# Refining a Nanobody Against a Bacillaceae Glyoxalase-Family Domain

## The starting design and how it sits

The target is a glyoxalase/fosfomycin resistance/dioxygenase domain-containing protein from Bacillaceae. The binder is a nanobody, a single antibody domain that makes most of its contacts through three loops, CDR1 to CDR3. Every structure and every binding outcome described here is computed, not measured at the bench.

Target sequence: MRFHHLGLEVFSIDDSLSFYCGYLQFELEQVLLLGGEKIYFLTNGGLRLELVESKEAPNMHICFEVKEFPANLPADKEYHSYENGWESCFFNNGEGQLIELLKRN

Starting nanobody: EVQLQESGGGLVQAGGSLRLSCAASGSSRRIIEWGWYRQAPGKQREVVAVIAESGFTAYVDSVKGRFTISRDNAKNTVYLQMNSLKPEDTAVYYCNVELEGDEIIEEWGKGTLVTVSS

Folding the sequences together gives this model.
């Protein structure tokens, strides 16, 4: 299991790109359309951010890459499959933090 | 719904320059982002540059300082000025737009081949 990204829901992708890429010197890494969401990956010094635009209050999550999903994940777990063959599982860690496990096939 | 017409690809020597153009037609929806993507043989399609509705631009590291994305709103056209071309830039270049709407709608051009010879 390895850290993959910090996920940020942002109110404006335009303003966020200006801030992270323009002001904080992040580099654009990847842009994908997955599950009806446009996803921007940005990198700086080994940190990867995932930006997704949301009209609601912004949320955050921490993503780890896995080879296989563990058994006995929390009851609130939600599995997703994407067009590029990626699979995710989201759950709350019991401390109010949203966790994603990402399986890239 | 929207139709994208790309032009400007071709064969160029390393160190040379090309300018790609992509004109959009056929949609009343506002374009909220333009992008250039490329796909080299045996690789996945990758983003090269984007230009947001505000005019803010972002680039992947491998092209930063060499490529410039720009647009002409009156012509509904995006450009990619490619300078100091390298053989590694050889790919099919695709124009992409994101349209305003309740759902994310993207449209893609057919692509234009850029070949950079050593």
């Amino acid at each position: 299991m390895r850290f993959h990204h910090l996920g940020l829901e942002v109110f404006s992708i335009d303003d966020s790109l200006s801030f992270y890429c323009g002001y904080l010197q992040f580099e654009l890494e990847q842009v994908l359309l997955l599950g009806g969401e446009k996803i921007y990956f940005l990198t700086n010094g080994g940190l990867r951010l995932e930006l997704v635009e949301s009209k609601e209050a912004p949320n955050m999550h921490i993503c780890f890459e896995v080879k296989e999903f563990p058994a006995n994940l929390p009851a609130d777990k939600e599995y997703h499959s994407y067009e590029n063959g990626w699979e995710s599982c989201f759950f709350n860690n019991g401390e109010g933090q949203l966790i994603e496990l990402l399986k890239r096939n | 719904e929207v139709q994208l017409q790309e032009s400007g690809g071709g064969l160029v020597q390393a160190g040379g320059s090309l300018r790609l153009s992509c004109a959009a037609s056929g949609s009343s929806r506002r374009i909220i982002e333009w992008g250039w993507y490329r796909q080299a043989p045996g690789k996945q399609r990758e983003v090269v540059a984007v230009i947001a509705e505000s005019g803010f631009t972002a680039y992947v590291d491998s092209v930063k300082g060499r490529f410039t994305i720009s647009r002409d709103n009156a012509k509904n056209t995006v450009y990619l000025q490619m300078n100091s071309l390298k053989p590694e830039d050889t790919a099919v270049y695709y124009c992409n737009v994101e349209l305003e709407g309740d759902e994310i709608i993207e449209e893609w051009g057919k692509g234009t081949l850029v070949t950079v010879s050593s």

Residues are numbered sequentially along each chain as shown, not by an antibody scheme.

In the starting model, the nanobody covers two neighboring surfaces. On the target's helical side, CDR2 does the work: Phe56 lies against target Leu17, Ser18, Cys21 and Gly22, Ala52 rests on Asp14, and Ser54 hydrogen-bonds to Asp14 through both its backbone and its side chain. On the strand side, Ala58 and the framework residue Val47 cover target Leu28, with Val47 also reaching Gln30 and Val31, where framework Tyr37 joins it. Target Lys38 is ringed by acids: binder Glu33 (CDR1), Glu98 and Glu106 (both CDR3) all form salt bridges with it. Glu33 also hydrogen-bonds to target Tyr40, and Ile104 packs against Leu33, Glu37 and Lys38. One feature looks awkward: binder Asp61 sits near target Glu27, a like charge.

Each round below changes one or two residues of the working design, the best version so far.

## Round 1: F56H and E98D

Two replacements come together. In CDR2, Phe56, which covers Leu17, Ser18, Cys21 and Gly22 of the target helix, becomes histidine. In CDR3, Glu98, paired with target Lys38, becomes the shorter acid aspartate.

Predicted binding is reduced, and the working design stays as it was. Asp98 keeps the salt bridge to Lys38 and adds a hydrogen bond to Tyr40. His56 gains hydrogen bonds to Asp14 and Ser18 but packs only on Ser18. Elsewhere, Asp102 pairs with target Lys55, while Glu106 loses Lys38. A likely reason is that the smaller, more polar ring gives up apolar contact with the helix, though the pair is not separated here.

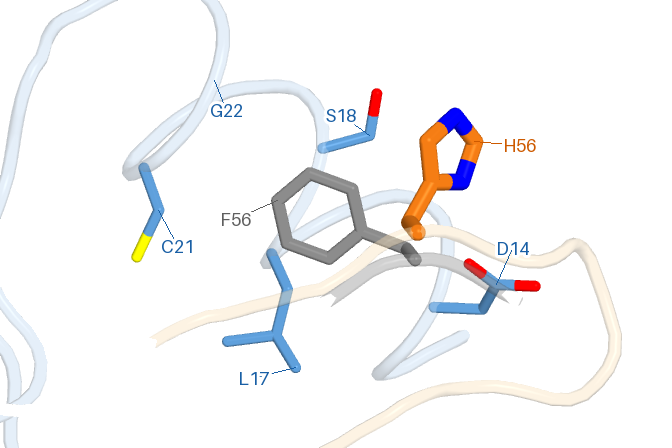
F56H in close-up, with the old side chain in gray, the new one in orange and target residues Leu17, Ser18, Cys21 and Gly22 among those in blue. Throughout, dashed lines are the polar contacts of just the one model drawn; the text follows the consensus of the predictions, so the two can differ.

## Round 2: A52Y and S54G

Both replacements fall in CDR2, beside target Asp14. Ala52, a small residue resting on Asp14, becomes the bulky tyrosine. Ser54, hydrogen-bonded to Asp14 by backbone and side chain, becomes glycine.

A large predicted loss follows, and neither change is kept. The model cannot place Tyr52 or Gly54 reliably, so there are no new contacts to read. Glycine has no hydroxyl with which to replace serine's side-chain bond, and tyrosine may be too large for the spot; either could contribute.

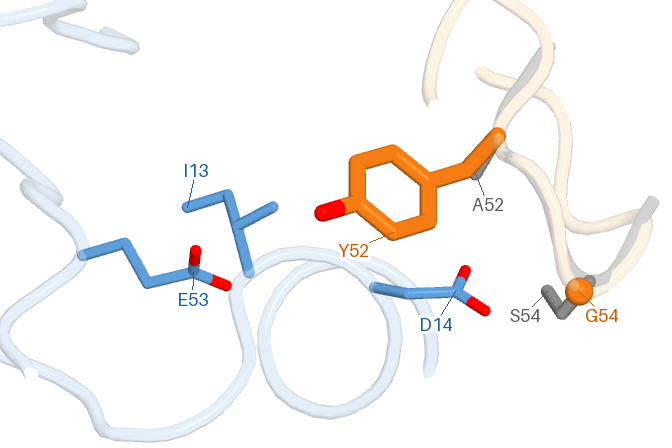
A52Y and S54G beside target residues Ile13, Asp14 and Glu53.

## Round 3: E33Y and N96E

Glu33 in CDR1, which pairs with target Lys38 and both hydrogen-bonds to and packs on Tyr40, becomes tyrosine. Asn96 in CDR3, only marginally in contact with Lys38, becomes glutamate.

The combination is expected to hurt badly, and the working design is unchanged. Neither new side chain has a dependable modelled position. Tyrosine carries no negative charge to offer Lys38, which may explain part of the loss; the new acid at 96 evidently does not make up for it.

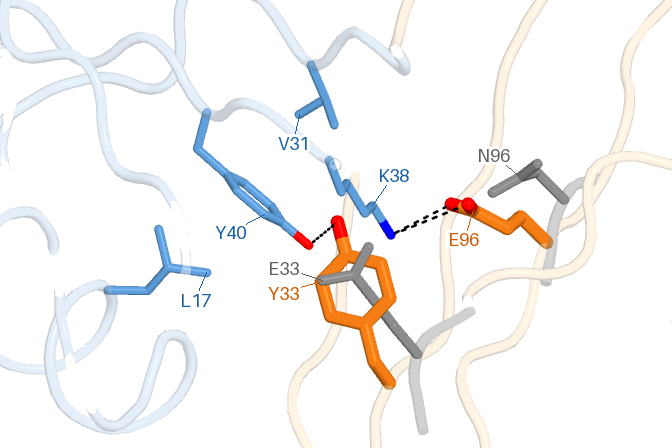
E33Y and N96E near target residues Lys38, Tyr40, Val31 and Leu17.

## Round 4: S54G and E98K

Ser54, with its two hydrogen bonds to target Asp14, again becomes glycine. This time its partner is Glu98 in CDR3, whose salt bridge to target Lys38 is replaced by a lysine.

Predicted binding is greatly reduced, so both positions revert. The model gives no trustworthy placement for either residue. Lysine at 98 would set positive charge against positive Lys38, a plausible source of trouble, but the loss of the serine hydroxyl may matter as well.

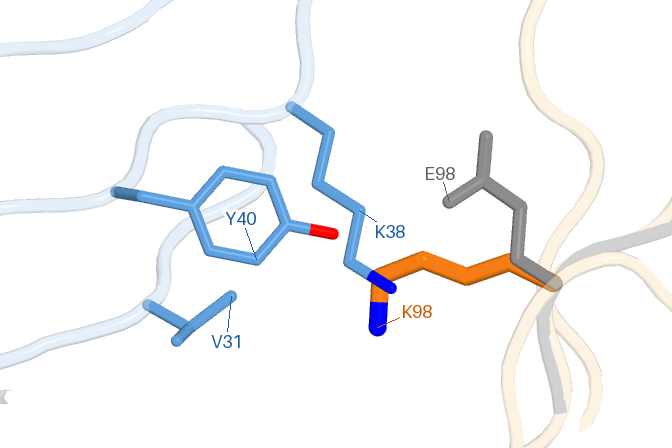
E98K, with the variant laid onto the earlier design's pose, near target residues Val31, Lys38 and Tyr40.

## Round 5: Y59N

Tyr59 lies near the end of CDR2 and makes only slight contact with target Leu28. Here it becomes asparagine, smaller and without the aromatic ring.

Predicted binding is essentially unchanged, and the replacement is not carried forward. Asn59 makes the same slight contact, while neighboring Val60 now packs on Leu28. A side chain that contributes so little can probably be exchanged at little cost.

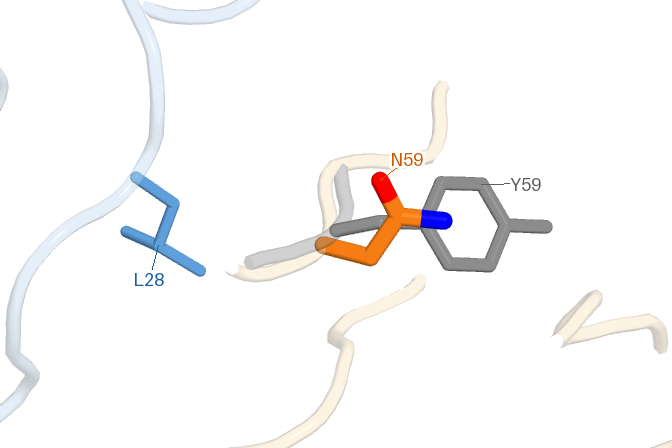
Y59N beside target residue Leu28.

## Round 6: A58S

Ala58 in CDR2 sits directly on target Leu28. Serine is nearly the same size but adds a hydroxyl.

The change brings a predicted loss, and alanine stays. Ser58 still packs on Leu28, so the contacts alone do not account for the result. One possibility is that a polar group is poorly matched to this apolar neighbor.

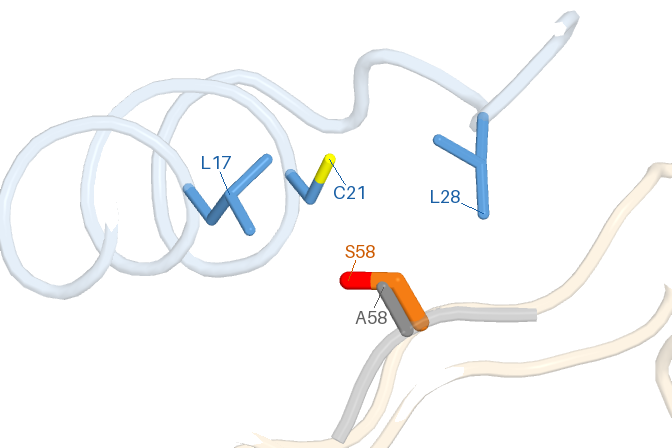
A58S with target residues Leu17, Cys21 and Leu28.

## Round 7: A58F

The same alanine on target Leu28 now becomes phenylalanine, which is apolar but far larger.

This is expected to hurt severely, and Ala58 is retained. Phe58 has no reliable modelled pose. Since the replacement keeps the apolar character and changes the size, a lack of room is the likeliest explanation.

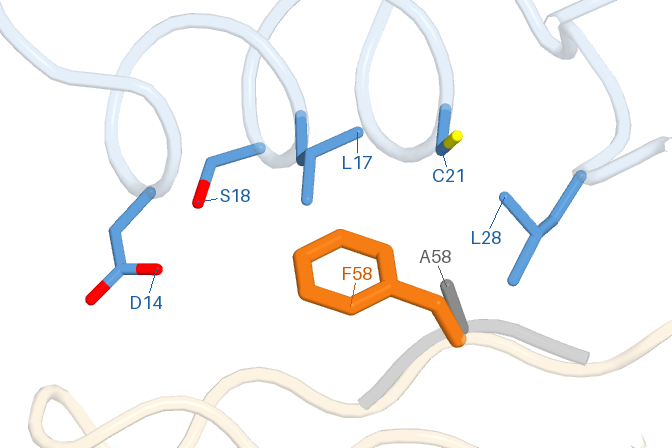
A58F with target residues Asp14, Leu17, Ser18, Cys21 and Leu28.

## Round 8: E106G

Glu106, late in CDR3, packs on target Leu33 and forms a salt bridge with Lys38. Glycine removes the side chain altogether.

Predicted binding is reduced, and the glutamate remains. The model is unsure where Gly106 lies. With no side chain, glycine can neither cover Leu33 nor pair with Lys38; this single change does not show which of the two matters more.

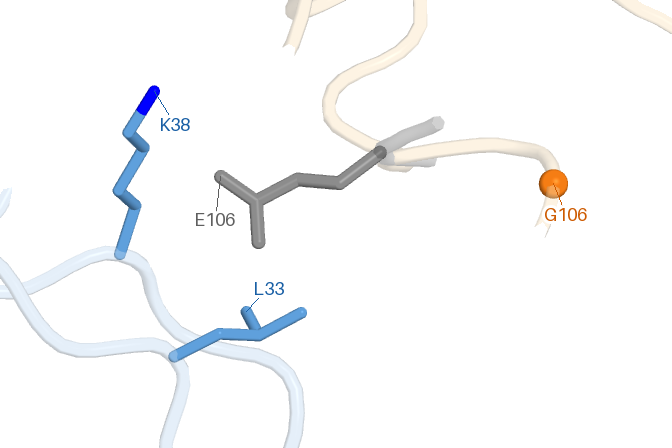
E106G, with the variant laid onto the earlier design's pose, near target residues Leu33 and Lys38.

## Round 9: F56L and N96I

Phe56, spread over Leu17, Ser18, Cys21 and Gly22 of the target helix, becomes leucine, which is apolar but smaller and not aromatic. Asn96, at the margin of Lys38, becomes isoleucine.

A large predicted loss results, and the working design stands. Both new residues lack a confident placement. Leucine may cover too little of the helix, while isoleucine offers nothing polar near Lys38; the round cannot divide the blame.

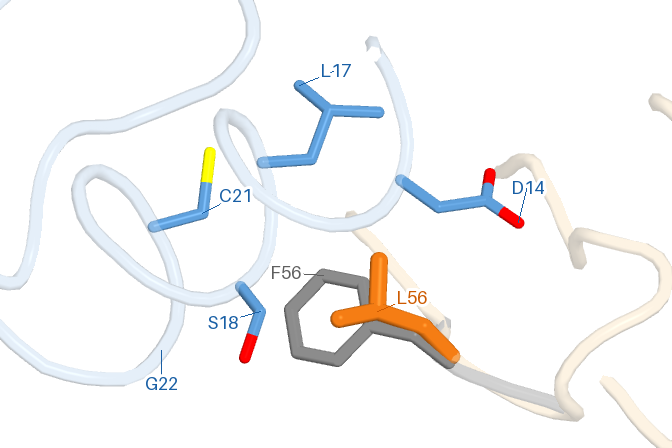
F56L against target residues Asp14, Leu17, Ser18, Cys21 and Gly22.

## Round 10: F56S and A58W

Two CDR2 positions change at once. Phe56 on the target helix becomes the small, polar serine, and Ala58 on Leu28 becomes tryptophan, the largest side chain of all.

Predicted binding falls steeply, and both replacements are dropped. Neither residue is placed with confidence. Serine would leave much of the helix surface uncovered, and tryptophan, like the phenylalanine tried at 58, is probably too big.

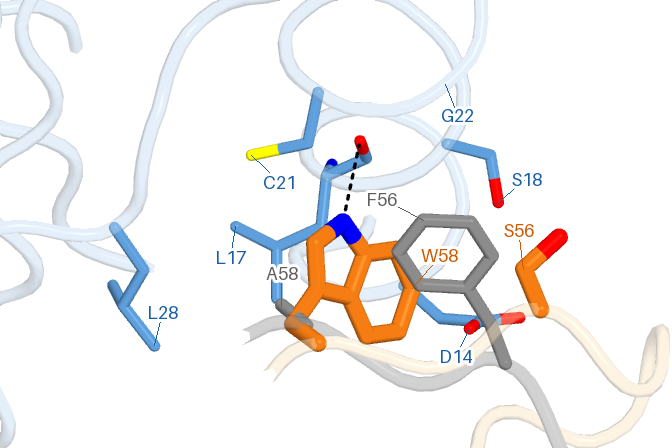
F56S and A58W near target residues Leu17, Ser18, Cys21, Gly22, Asp14 and Leu28.

## Round 11: Y59H

Tyr59, with its slight contact to target Leu28, is exchanged for histidine, a smaller and more polar ring.

No real change in binding is predicted, so the tyrosine is kept. His59 touches Leu28 as lightly as before, and Val60 again packs on that leucine. As with asparagine, the position seems too peripheral for the swap to matter.

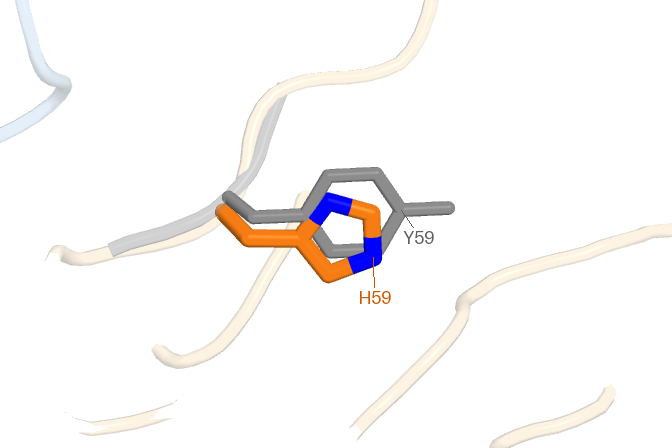
Y59H, at a point where no target residue is close enough to be drawn.

## Round 12: S54P

Ser54 in CDR2 holds target Asp14 with one hydrogen bond from its backbone and another from its side chain. Proline takes its place.

The replacement is expected to hurt greatly, and serine remains. Pro54 has no dependable pose. Proline lacks the hydroxyl and also restricts the backbone, so either of serine's bonds could suffer.

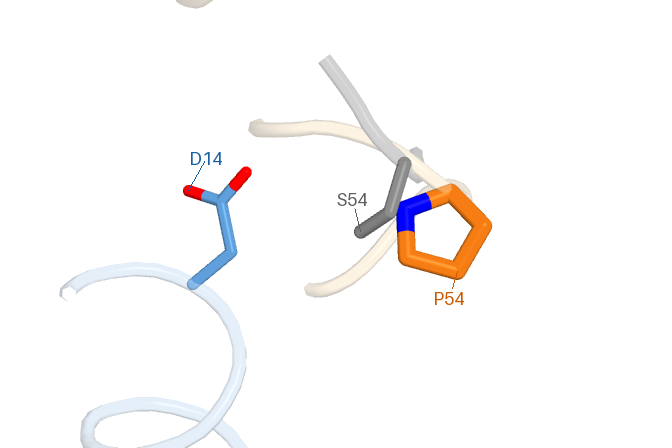
S54P beside target residue Asp14.

## Round 13: E33L and Y59R

Glu33, bound to target Lys38 and Tyr40, becomes the apolar leucine. Tyr59, at the edge near Leu28, becomes the long, positively charged arginine.

There is a predicted loss, and neither replacement is adopted. Leu33 of the binder still packs on Tyr40 but has no salt bridge or hydrogen bond; Arg59 makes only slight contact with Leu28. Asn96 and Glu98 pick up hydrogen bonds to Lys38 and Tyr40 respectively, yet Glu98 now also lies near target Glu53, a like charge, and Ile104 loses Leu33 of the target. The missing charge at 33 is a reasonable suspect, though arginine at 59 was not tested alone.

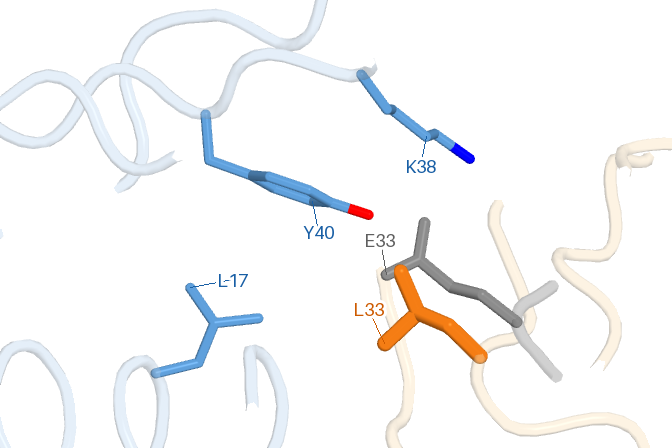
E33L near target residues Lys38, Tyr40 and Leu17.

## Round 14: I104L and E106V

Two CDR3 residues change together. Ile104, packed on target Leu33, Glu37 and Lys38, becomes its isomer leucine. Glu106, which packs on Leu33 and pairs with Lys38, becomes valine, giving up its charge.

Predicted binding is improved, and both replacements enter the working design. Leu104 now packs on Gly36, Glu37 and Lys38, Val106 keeps to Leu33, and framework Trp108 joins it there. An apolar side chain probably suits Leu33 better than an acid does, with Glu33 and Glu98 still present to answer Lys38. The share owed to each replacement is unknown.

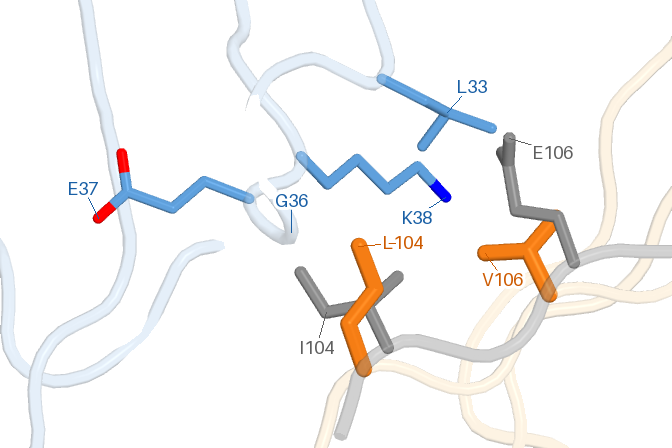
I104L and E106V with target residues Leu33, Gly36, Glu37 and Lys38.

## Round 15: E33R and A58F

With Leu104 and Val106 in place, Glu33, the partner of target Lys38 and Tyr40, becomes arginine, and Ala58 on Leu28 becomes phenylalanine once more.

A large predicted loss follows, and the working design keeps Glu33 and Ala58. The model settles on no clear position for either new side chain. Arginine would face Lys38 with a like charge, and phenylalanine at 58 already looked costly by itself, so both may contribute.

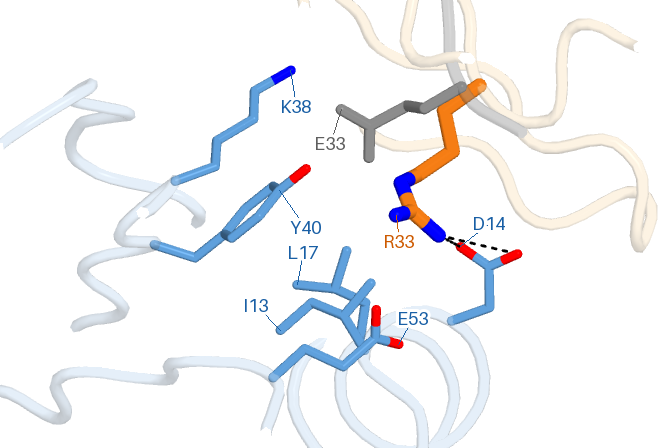
E33R near target residues Lys38, Tyr40, Asp14, Leu17, Ile13 and Glu53.

## Round 16: V106S

Val106, now packed on target Leu33, becomes serine, which is smaller and polar.

Predicted binding is reduced, and valine stays. Ser106 makes only fleeting contact with Leu33. The likely cause is the loss of apolar cover, and because Leu104 is present throughout, this comparison isolates valine's advantage over serine.

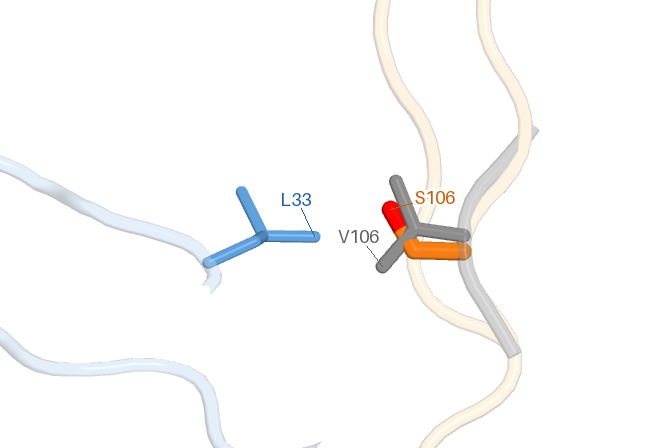
V106S beside target residue Leu33.

## Round 17: A52M

Ala52 in CDR2 rests on target Asp14. Methionine replaces it with a longer, flexible, apolar side chain.

The result is a predicted gain, and Met52 joins the working design. It still packs on Asp14 and now reaches Leu17 as well. That additional apolar contact with the helix is the probable reason.

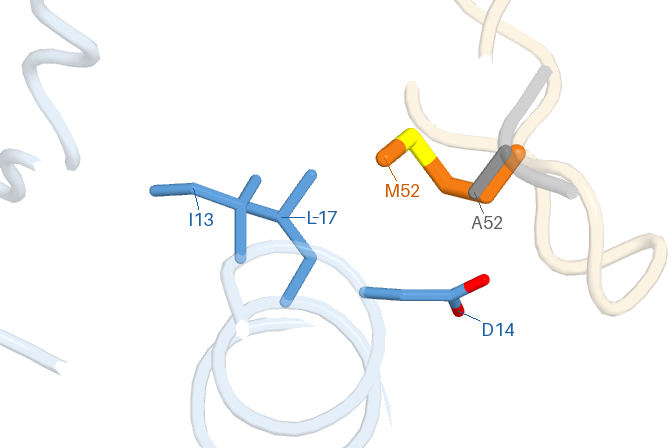
A52M with target residues Asp14, Leu17 and Ile13.

## The resulting design

The best design overall is the one from this round, carrying A52M, I104L and E106V. Its predicted binding is far better than that of the starting nanobody, though confidence in the modelled interface is only moderate, and whether it binds in reality is unknown.

Best design: EVQLQESGGGLVQAGGSLRLSCAASGSSRRIIEWGWYRQAPGKQREVVAVIMESGFTAYVDSVKGRFTISRDNAKNTVYLQMNSLKPEDTAVYYCNVELEGDELIVEWGKGTLVTVSS

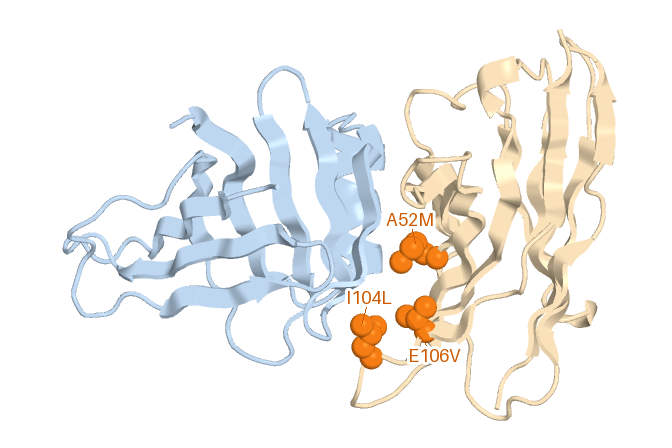
The whole complex, target in pale blue and nanobody in pale orange, with the side chains that differ from the start shown as orange spheres.

## What this target wants from a binder

The predictions favor a binder that treats the two surfaces differently. Against the target's helix, position 56 favors a large aromatic side chain: phenylalanine outlasts histidine, leucine and serine, although each of those was tried alongside another change. Position 52 favors a flexible apolar residue such as methionine, which reaches Leu17; tyrosine fared badly there, but only in company with S54G. Serine at 54 looks important for holding Asp14. Proline alone is predicted to be very costly, and glycine appeared only in poor combinations.

Over Leu28, position 58 favors something both small and apolar. Serine and phenylalanine each lose when tested alone, which argues against added polarity and added bulk. Position 59 tolerates asparagine or histidine but offers no evident gain.

Around Lys38, the predictions favor keeping acids at 33 and 98. Every replacement of Glu33 lost, though always with a partner, and lysine at 98 came with a large loss, also in a pair. Aspartate at 98 preserved the salt bridge, so its own effect remains open. Yet not every acid near this lysine is needed: at 106, valine covering Leu33 belongs to an improved pair and beats serine directly. Leucine at 104 shares in that improvement, but its separate worth is untested.

The things to avoid, then, are positive charge facing Lys38, polar or missing side chains over Leu33, bulk over Leu28, and anything that disturbs the serine beside Asp14.